User: Which surface of the target, a DUF1330 domain-containing protein from Haliea sp. SAOS-164, does this antibody Fv cover?

Target: MRWPPGRDWWFNNMREKCQFLTAVQSNVPYVTERYPEARMTAYVIVDNDVIDPEPYREYLRLITPTVERYGGRYLVRAGRIHLHDTDWAPGRMVVIAFDDAAAARRWVEAEDVAPIHAMRRRHAHSRLVVIEGVDVAGDEPGVEGAA

Starting binder: VH: QVQLQQSDAELVKPGASVKISCKASGYTSTSNYFHWVKQKPEQGLEWIGYISLFFGSTKYNEKFKGKATLTADKSSSTAYMQLNSLTSEDSAVYFCKMNSRAYWGQGTTLTVSS VL: DIVMTQSQKFMSTSLGNRVSVTCKASQNVEKYVAWFQQKPGQSPKTLIYSASRRQSGVPDRFTGSGSGTDFTLTINNVQSEDLAEYFCQQLDYSPFTFGGGTKLEIK

Predicted complex (target, then binder):
Amino acid sequence: MRWPPGRDWWFNNMREKCQFLTAVQSNVPYVTERYPEARMTAYVIVDNDVIDPEPYREYLRLITPTVERYGGRYLVRAGRIHLHDTDWAPGRMVVIAFDDAAAARRWVEAEDVAPIHAMRRRHAHSRLVVIEGVDVAGDEPGVEGAA
Amino acid sequence: QVQLQQSDAELVKPGASVKISCKASGYTSTSNYFHWVKQKPEQGLEWIGYISLFFGSTKYNEKFKGKATLTADKSSSTAYMQLNSLTSEDSAVYFCKMNSRAYWGQGTTLTVSS
Amino acid sequence: DIVMTQSQKFMSTSLGNRVSVTCKASQNVEKYVAWFQQKPGQSPKTLIYSASRRQSGVPDRFTGSGSGTDFTLTINNVQSEDLAEYFCQQLDYSPFTFGGGTKLEIK
Repeated sequence: MRWPPGRDWWFNNMREKCQFLTAVQSNVPYVTERYPEARMTAYVIVDNDVIDPEPYREYLRLITPTVERYGGRYLVRAGRIHLHDTDWAPGRMVVIAFDDAAAARRWVEAEDVAPIHAMRRRHAHSRLVVIEGVDVAGDEPGVEGAA
Repeated sequence: QVQLQQSDAELVKPGASVKISCKASGYTSTSNYFHWVKQKPEQGLEWIGYISLFFGSTKYNEKFKGKATLTADKSSSTAYMQLNSLTSEDSAVYFCKMNSRAYWGQGTTLTVSS
Repeated sequence: DIVMTQSQKFMSTSLGNRVSVTCKASQNVEKYVAWFQQKPGQSPKTLIYSASRRQSGVPDRFTGSGSGTDFTLTINNVQSEDLAEYFCQQLDYSPFTFGGGTKLEIK
């Protein structure tokens, strides 16, 4: 086997073992105006419809260590999809958590990672967003209305 | 439009080596993988291997390990295939192509004749 | 190695007809099959990638279908310029093997 054991396992996991985001959902209100630089956890969400599987596998090998280097954490990596509510048929879904949107953007826009991101876009029909989640202000008194 | 221009036909003696080039022109991404394919007259197509232009990483069909050596020059967007210890079985048309949805070169005819 | 089998080596049809070229993989290759057209004396031309996606510039009378092990290239409204040999290739795992080809003749 020239590719990791279970070649079908790898691709099947990208398509059949998808999981919805189960990350850091919190009831704790965010930091308000008293902390003008309040940081909310941010997520990079990617939907990849793979075109060229061999180059895409190389992309996965190359991009993986860059996520940790920039402070990111994989929460979903081609997890099994349990439900499609509409006609959207996502491919390989990825969710990466960062401490805040600035950290996520530094990774997405990093010049030393740019050639690796280009591999993703060349070898998959790729859609990527950076989005803020809700945050937790563990020591913040009097915080109003939280989702 | 991207075009792949391969080097001219070669006539060589058994035991020699040859180096075939494939130059990409028209705006191209360095993320491309260049594949090499062999076609003998009246026969099918055989995949030889690929090289990643940007990273220089290669993969070979086991049948062609030791026969073919793939290299690339990122700055000129040119891929090369060297074929060693040539025999009459190596007489064929050799194509380069990019990725699964990409373009094919025009082919380079190699004739190995004593 | 993954064997790609095109069981029909030769097919004959008339202008305007619909023809289907088949390709069977020896194991599951998901959607990672491409189809090429090669006219005599020319290099191959990509028609279809990812089983069903048409390459830019390819007429919409060419369609691809299938997944897993069974793949089909369909040519609707066959034209005289469709006289060629047609090959499938799997691109899931190396070596990226080709089918043996199907030669299409136009009566």

Expert: It covers two helical stretches and the neighboring loop and strands. The surface mixes acidic D49, D52 and E54, basic R57 and R122, and nonpolar I51, P55, L62 and M119. Target residues have no prefix, while H: and L: mark the binder's heavy and light chains, each numbered sequentially. Every structure and outcome here is computed, with nothing measured.

User: H:S100 in CDR-H3 hydrogen-bonds to D52, and L:Y32 in CDR-L1 rests on V50 and P53. What would you expect from H:S100E with L:Y32V?

Expert: Expect much weaker binding, with no reliable placement on the target. Glutamate may repel D52, and valine may be too short to replace the ring, but their effects can't be separated. The start remains the running best.

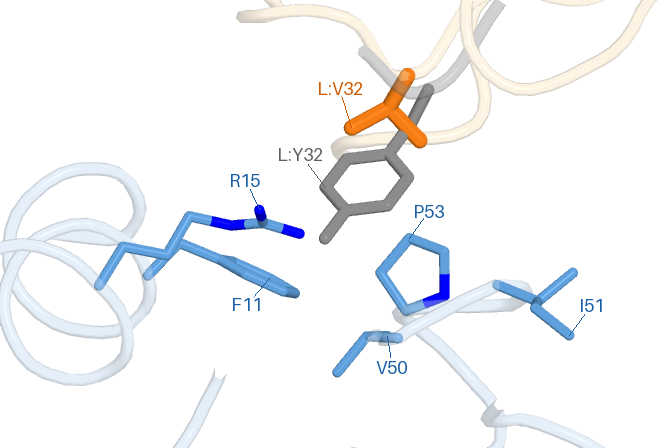
L:Y32V laid onto the earlier pose near F11, R15, V50, I51 and P53, with old side chains gray, new ones orange and target residues blue. In every panel, a dashed line is a polar contact in that particular model; the text counts only contacts that most of the models share.

User: Describe the change in predicted affinity from H:S100Y, again replacing D52's partner, with L:Y93I, where the CDR-L3 tyrosine lies against R57.

Expert: Predicted affinity falls steeply, and the pose is uncertain. Tyrosine may crowd the serine's spot, or R57 may miss having a flat ring beside it.

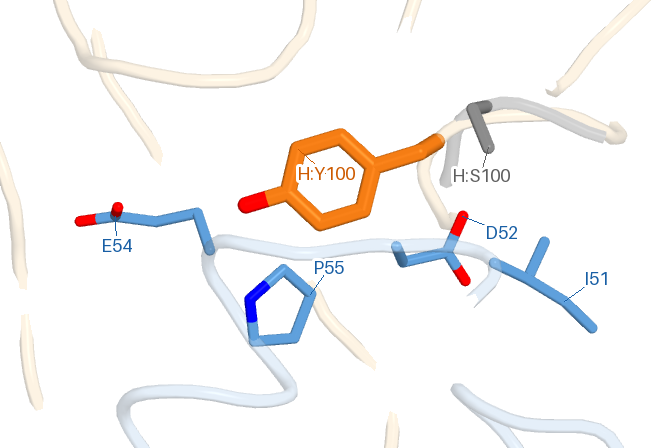
H:S100Y with I51, D52, E54 and P55.

User: H:N99 in CDR-H3 only grazes D52, R122 and H123. Is H:N99S predicted to impair binding?

Expert: Yes, modelled binding is impaired. Serine settles against D52, while L:R53 stops leaning on H125. These small shifts don't clearly explain the loss.

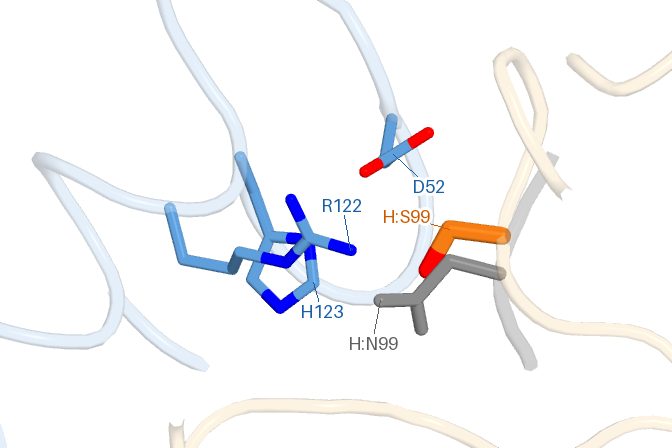
H:N99S with D52, R122 and H123.

User: Does L:Y32F alone, at the ring over V50 and P53, make a weaker binder in the predictions?

Expert: No, predicted binding is essentially unchanged. Phenylalanine covers the same nonpolar residues, so the hydroxyl seems dispensable. The start is still the running best.

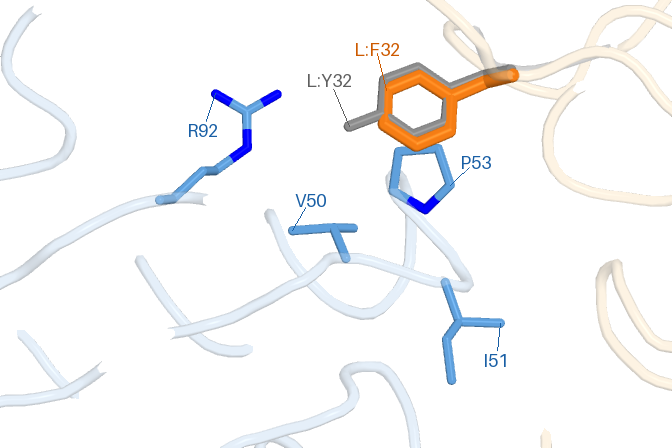
L:Y32F with V50, I51, P53 and R92, the old binder laid onto the new pose.

User: L:R53 in CDR-L2 forms a salt bridge with D49 and hydrogen-bonds to H125, while L:F96 in CDR-L3 touches E54. Is the L:R53Y, L:F96L variant expected to bind less well than the running best?

Expert: Yes, far less well by prediction, and no trustworthy complex emerges. Losing the positive charge facing D49 could be responsible, as could losing the ring against E54.

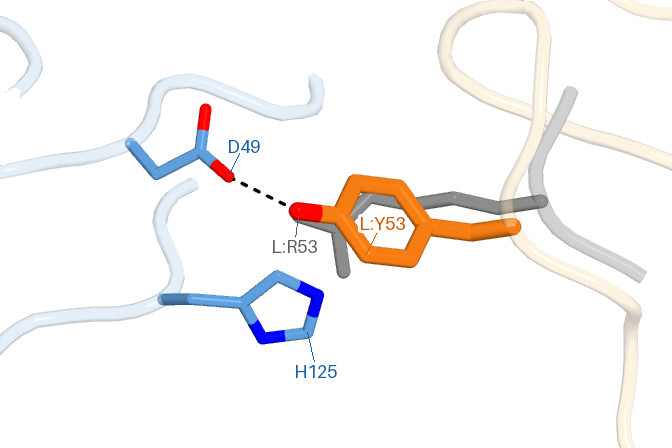
L:R53Y with D49 and H125.

User: H:Y33 in CDR-H1 sits on P55 and M119, and H:S57 in CDR-H2 just brushes E58. Is H:Y33F with H:S57T likely to strengthen binding?

Expert: Yes, likely, and this becomes the running best. Phenylalanine keeps the old contacts and adds E58, which threonine also presses against and hydrogen-bonds to. H:F55 reaches P115 and I116 as well. A closer fit along both helices may explain the gain, though neither substitution can take sole credit.

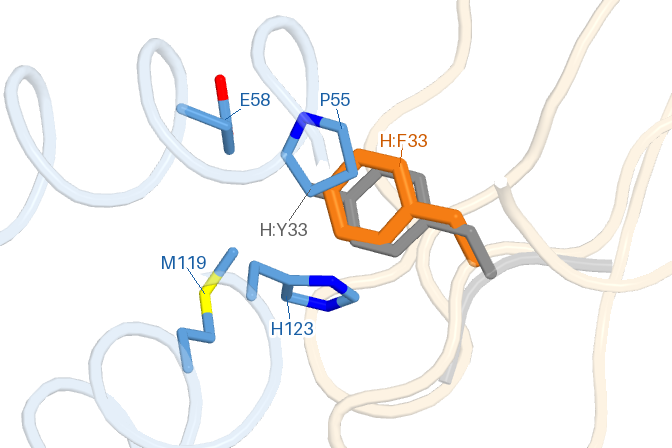
H:Y33F with P55, E58, M119 and H123.

User: L:K31 in CDR-L1 pairs with D49, and L:S50 in CDR-L2 skims I51. What would you expect from L:K31F with L:S50F?

Expert: Expect far weaker binding, with no dependable pose. Phenylalanine cannot form the salt bridge, and the added rings may crowd this edge of the site.

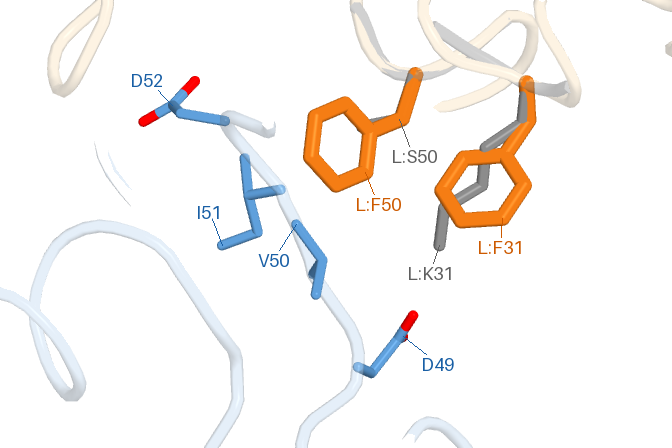
L:S50F and L:K31F laid onto the earlier pose near D49, V50, I51 and D52.

User: In the running best, H:N32 in CDR-H1 lightly touches R122 and H123, and H:A102 in CDR-H3 has no lasting contact. How does predicted affinity respond to H:N32D with H:A102G?

Expert: Predicted affinity rises, so both substitutions carry forward. Aspartate forms a salt bridge with R122, and H:S100 gains a hydrogen bond to the I51 backbone. Matching charges is the plausible reason, although glycine, still away from the target, could help by altering the loop.

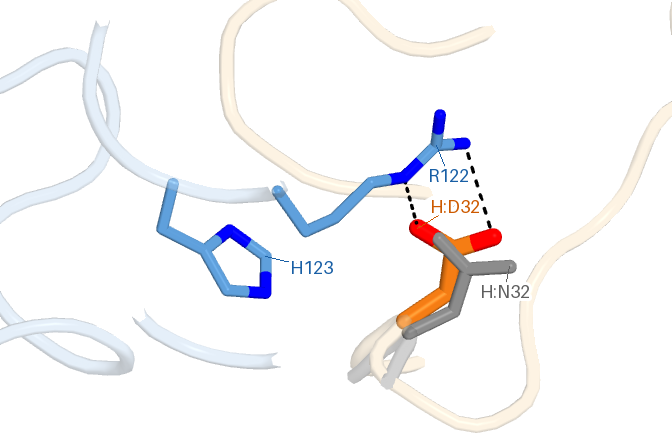
H:N32D with R122 and H123.

User: H:F33 now lies against P55, E58 and M119, while L:L91 in CDR-L3 grazes P53 and E54. Would H:F33H with L:L91Q impair modelled binding?

Expert: Yes, modelled binding is badly impaired. Histidine keeps P55 but trades E58 and M119 for a hydrogen bond to H123, glutamine hardly reaches P53, and H:Y50 loses its bond to E54. Both replacements are more polar, which may suit these proline-lined spots poorly.

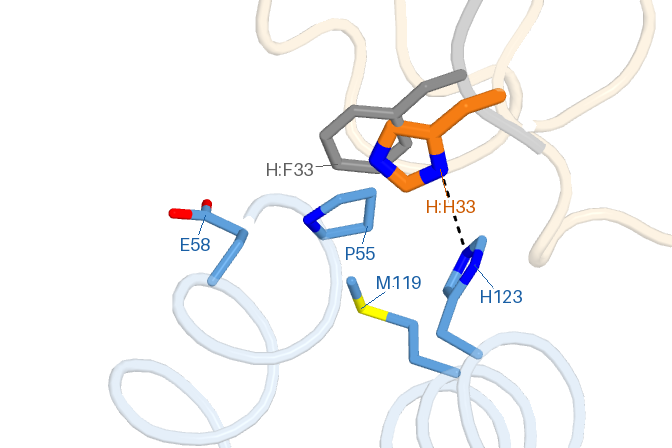
H:F33H with P55, E58, M119 and H123.

User: H:F55 in CDR-H2 covers L62, P115 and M119, and H:T57 now only brushes E58. Do H:F55L and H:T57K make a weaker binder, as computed?

Expert: No, computed binding is about unchanged. Leucine meets E58 and L62, and H:F54 picks up M119. Lysine forms a salt bridge with E58 but sits near the like-charged R61, which may cancel the benefit. Neither substitution is kept.

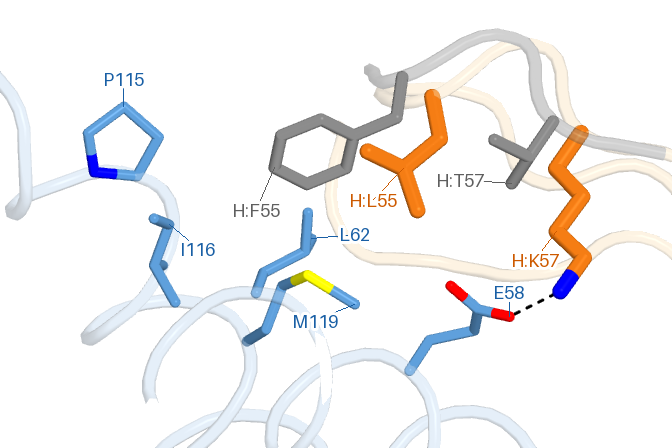
H:F55L and H:T57K with E58, L62, P115, I116 and M119.

User: H:F54 in CDR-H2 rests on P115. H:R101 in CDR-H3 touches I51 and hydrogen-bonds to the backbone of R122, close to its positive charge. Should the H:F54Y, H:R101Q variant bind less well than the running best?

Expert: No, about as well in the predictions, so the running best stands. Tyrosine keeps P115, while glutamine only skims I51 and D52. Relief from charge repulsion may offset the lost contacts.

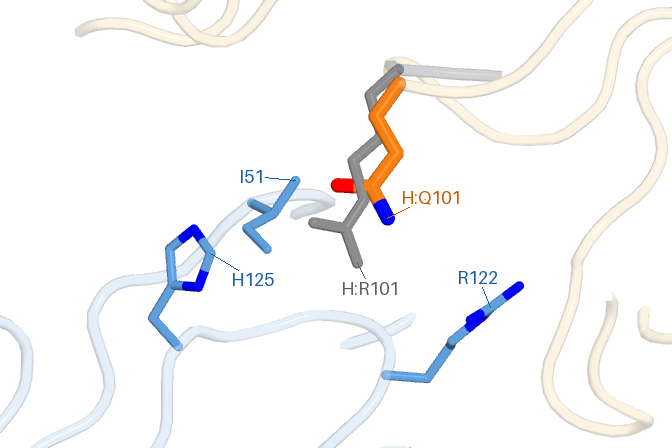
H:R101Q with I51, R122 and H125.

User: Is H:F55Y, adding a hydroxyl to the ring on L62, P115 and M119, likely to strengthen binding?

Expert: No, it is predicted to be neutral and isn't kept. Tyrosine holds L62 and M119 but lets go of P115, suggesting that this ring's exact fit matters little.

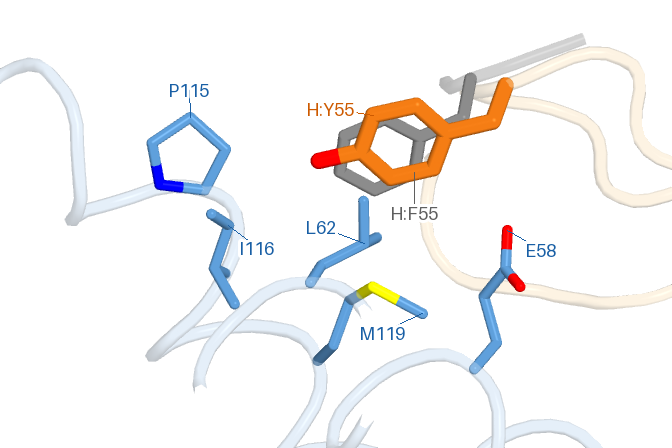
H:F55Y with E58, L62, P115, I116 and M119.

User: H:N99 currently lies against H123. What would you expect from H:N99M?

Expert: Expect roughly unchanged binding, leaving the running best in place. Methionine contacts D52 and P55 instead, and H:S100 loses its bond to I51. Since serine fared worse here, the position may need some bulk more than it needs an amide.

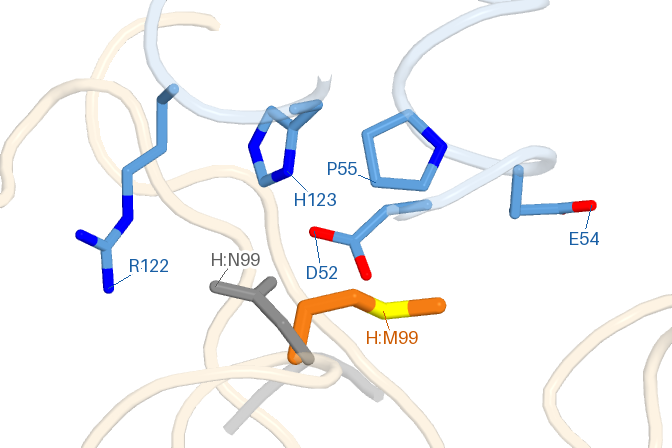
H:N99M with D52, E54, P55, R122 and H123.

User: L:Y32 covers V50 and P53, and L:D92 in CDR-L3 holds R57 by a salt bridge and a backbone hydrogen bond. Describe the predicted effect of L:Y32M with L:D92Y.

Expert: Predicted affinity falls sharply. Methionine retains V50 and P53, and the new tyrosine keeps the backbone bond, but the R57 salt bridge disappears. L:Y93 also leaves R57, and L:K31 parts from D49. The lost charge pairs are the likelier cause, though methionine may contribute.

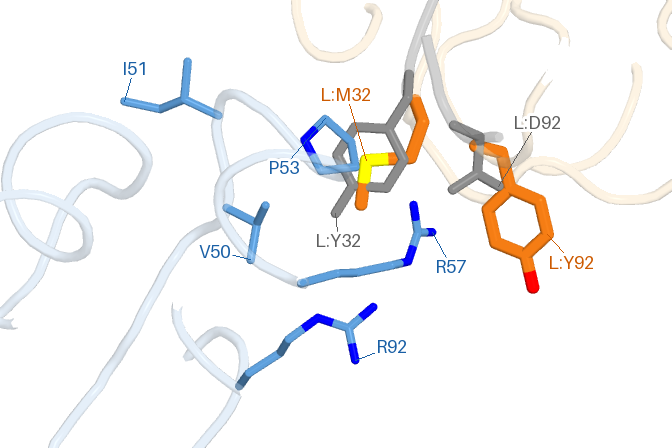
L:Y32M and L:D92Y with V50, I51, P53, R57 and R92.

User: H:F33 contacts P55, E58 and M119, and L:S50 grazes V50 and I51. Is H:F33Y with L:S50R predicted to impair binding?

Expert: No, predicted binding is left intact, though the pair isn't adopted. Tyrosine gives up E58. Arginine bonds to the V50 backbone and pairs with D49, but L:K31 loses that partner, so one salt bridge seems simply to replace another.

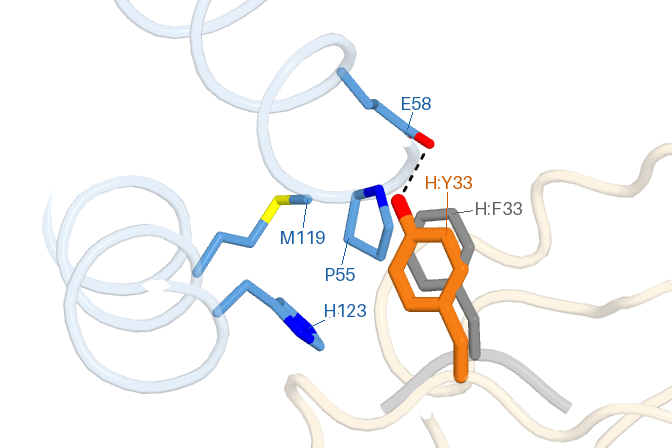
H:F33Y with P55, E58, M119 and H123.

User: Does H:F55A, removing the ring from L62, P115 and M119, make a weaker binder in the predictions?

Expert: No, a stronger one by prediction, and it becomes the running best. Alanine only brushes E58, R61 and L62, but neighboring H:F54 gains L62 and I116, while H:F33 exchanges M119 for E54. A small residue probably lets H:F54 settle into the nonpolar patch, which would explain why the larger leucine and tyrosine brought no gain.

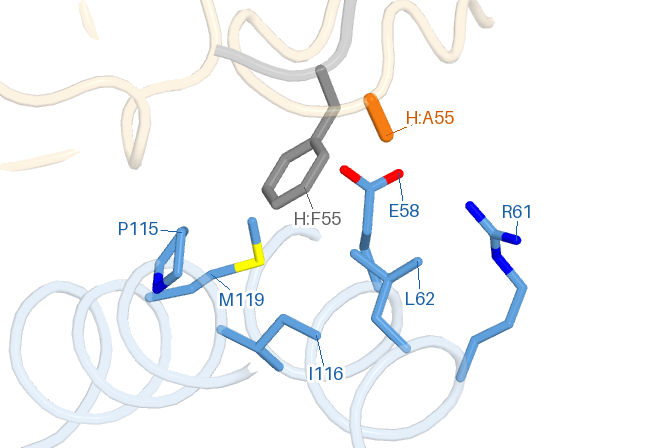
H:F55A with E58, R61, L62, P115, I116 and M119.

User: Which design is best overall?

Expert: That one, carrying H:N32D, H:Y33F, H:F55A, H:S57T and H:A102G. It is predicted to bind far better than the start, with moderate confidence in the modelled interface.

Final binder: VH: QVQLQQSDAELVKPGASVKISCKASGYTSTSDFFHWVKQKPEQGLEWIGYISLFAGTTKYNEKFKGKATLTADKSSSTAYMQLNSLTSEDSAVYFCKMNSRGYWGQGTTLTVSS VL: DIVMTQSQKFMSTSLGNRVSVTCKASQNVEKYVAWFQQKPGQSPKTLIYSASRRQSGVPDRFTGSGSGTDFTLTINNVQSEDLAEYFCQQLDYSPFTFGGGTKLEIK

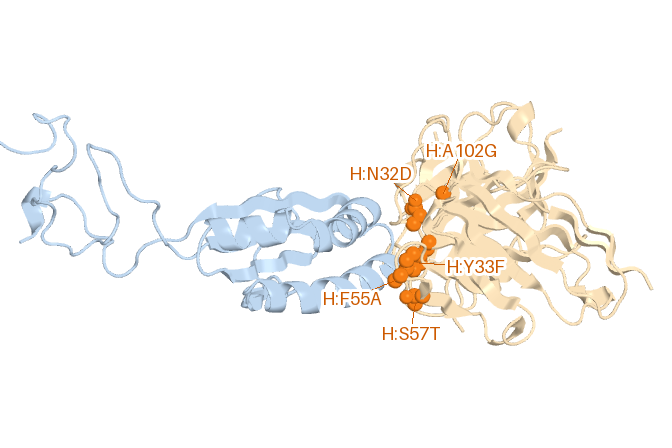
The whole final complex, with the target pale blue, the binder pale orange and side chains that differ from the start as orange spheres.

User: So what does this target want from a binder?

Expert: The predictions favor opposite charges around the site: acids at H:32 for R122 and L:92 for R57, and bases at L:31 and L:53 for D49 and H:59 for E54. They favor rings at H:33 over P55, L:32 over V50 and P53, and H:54 over L62, P115, I116 and M119, with a small neighbor at H:55. Small hydroxyl side chains suit H:57, facing E58 and R61, and H:100, near D52 and R122.

They argue against serine at H:99. With less certainty, because these substitutions came in pairs, they also disfavor large residues at H:100, more polar ones at H:33 and L:91, loss of the rings at L:32, L:93 and L:96, and trading the light chain's salt bridges for aromatic bulk.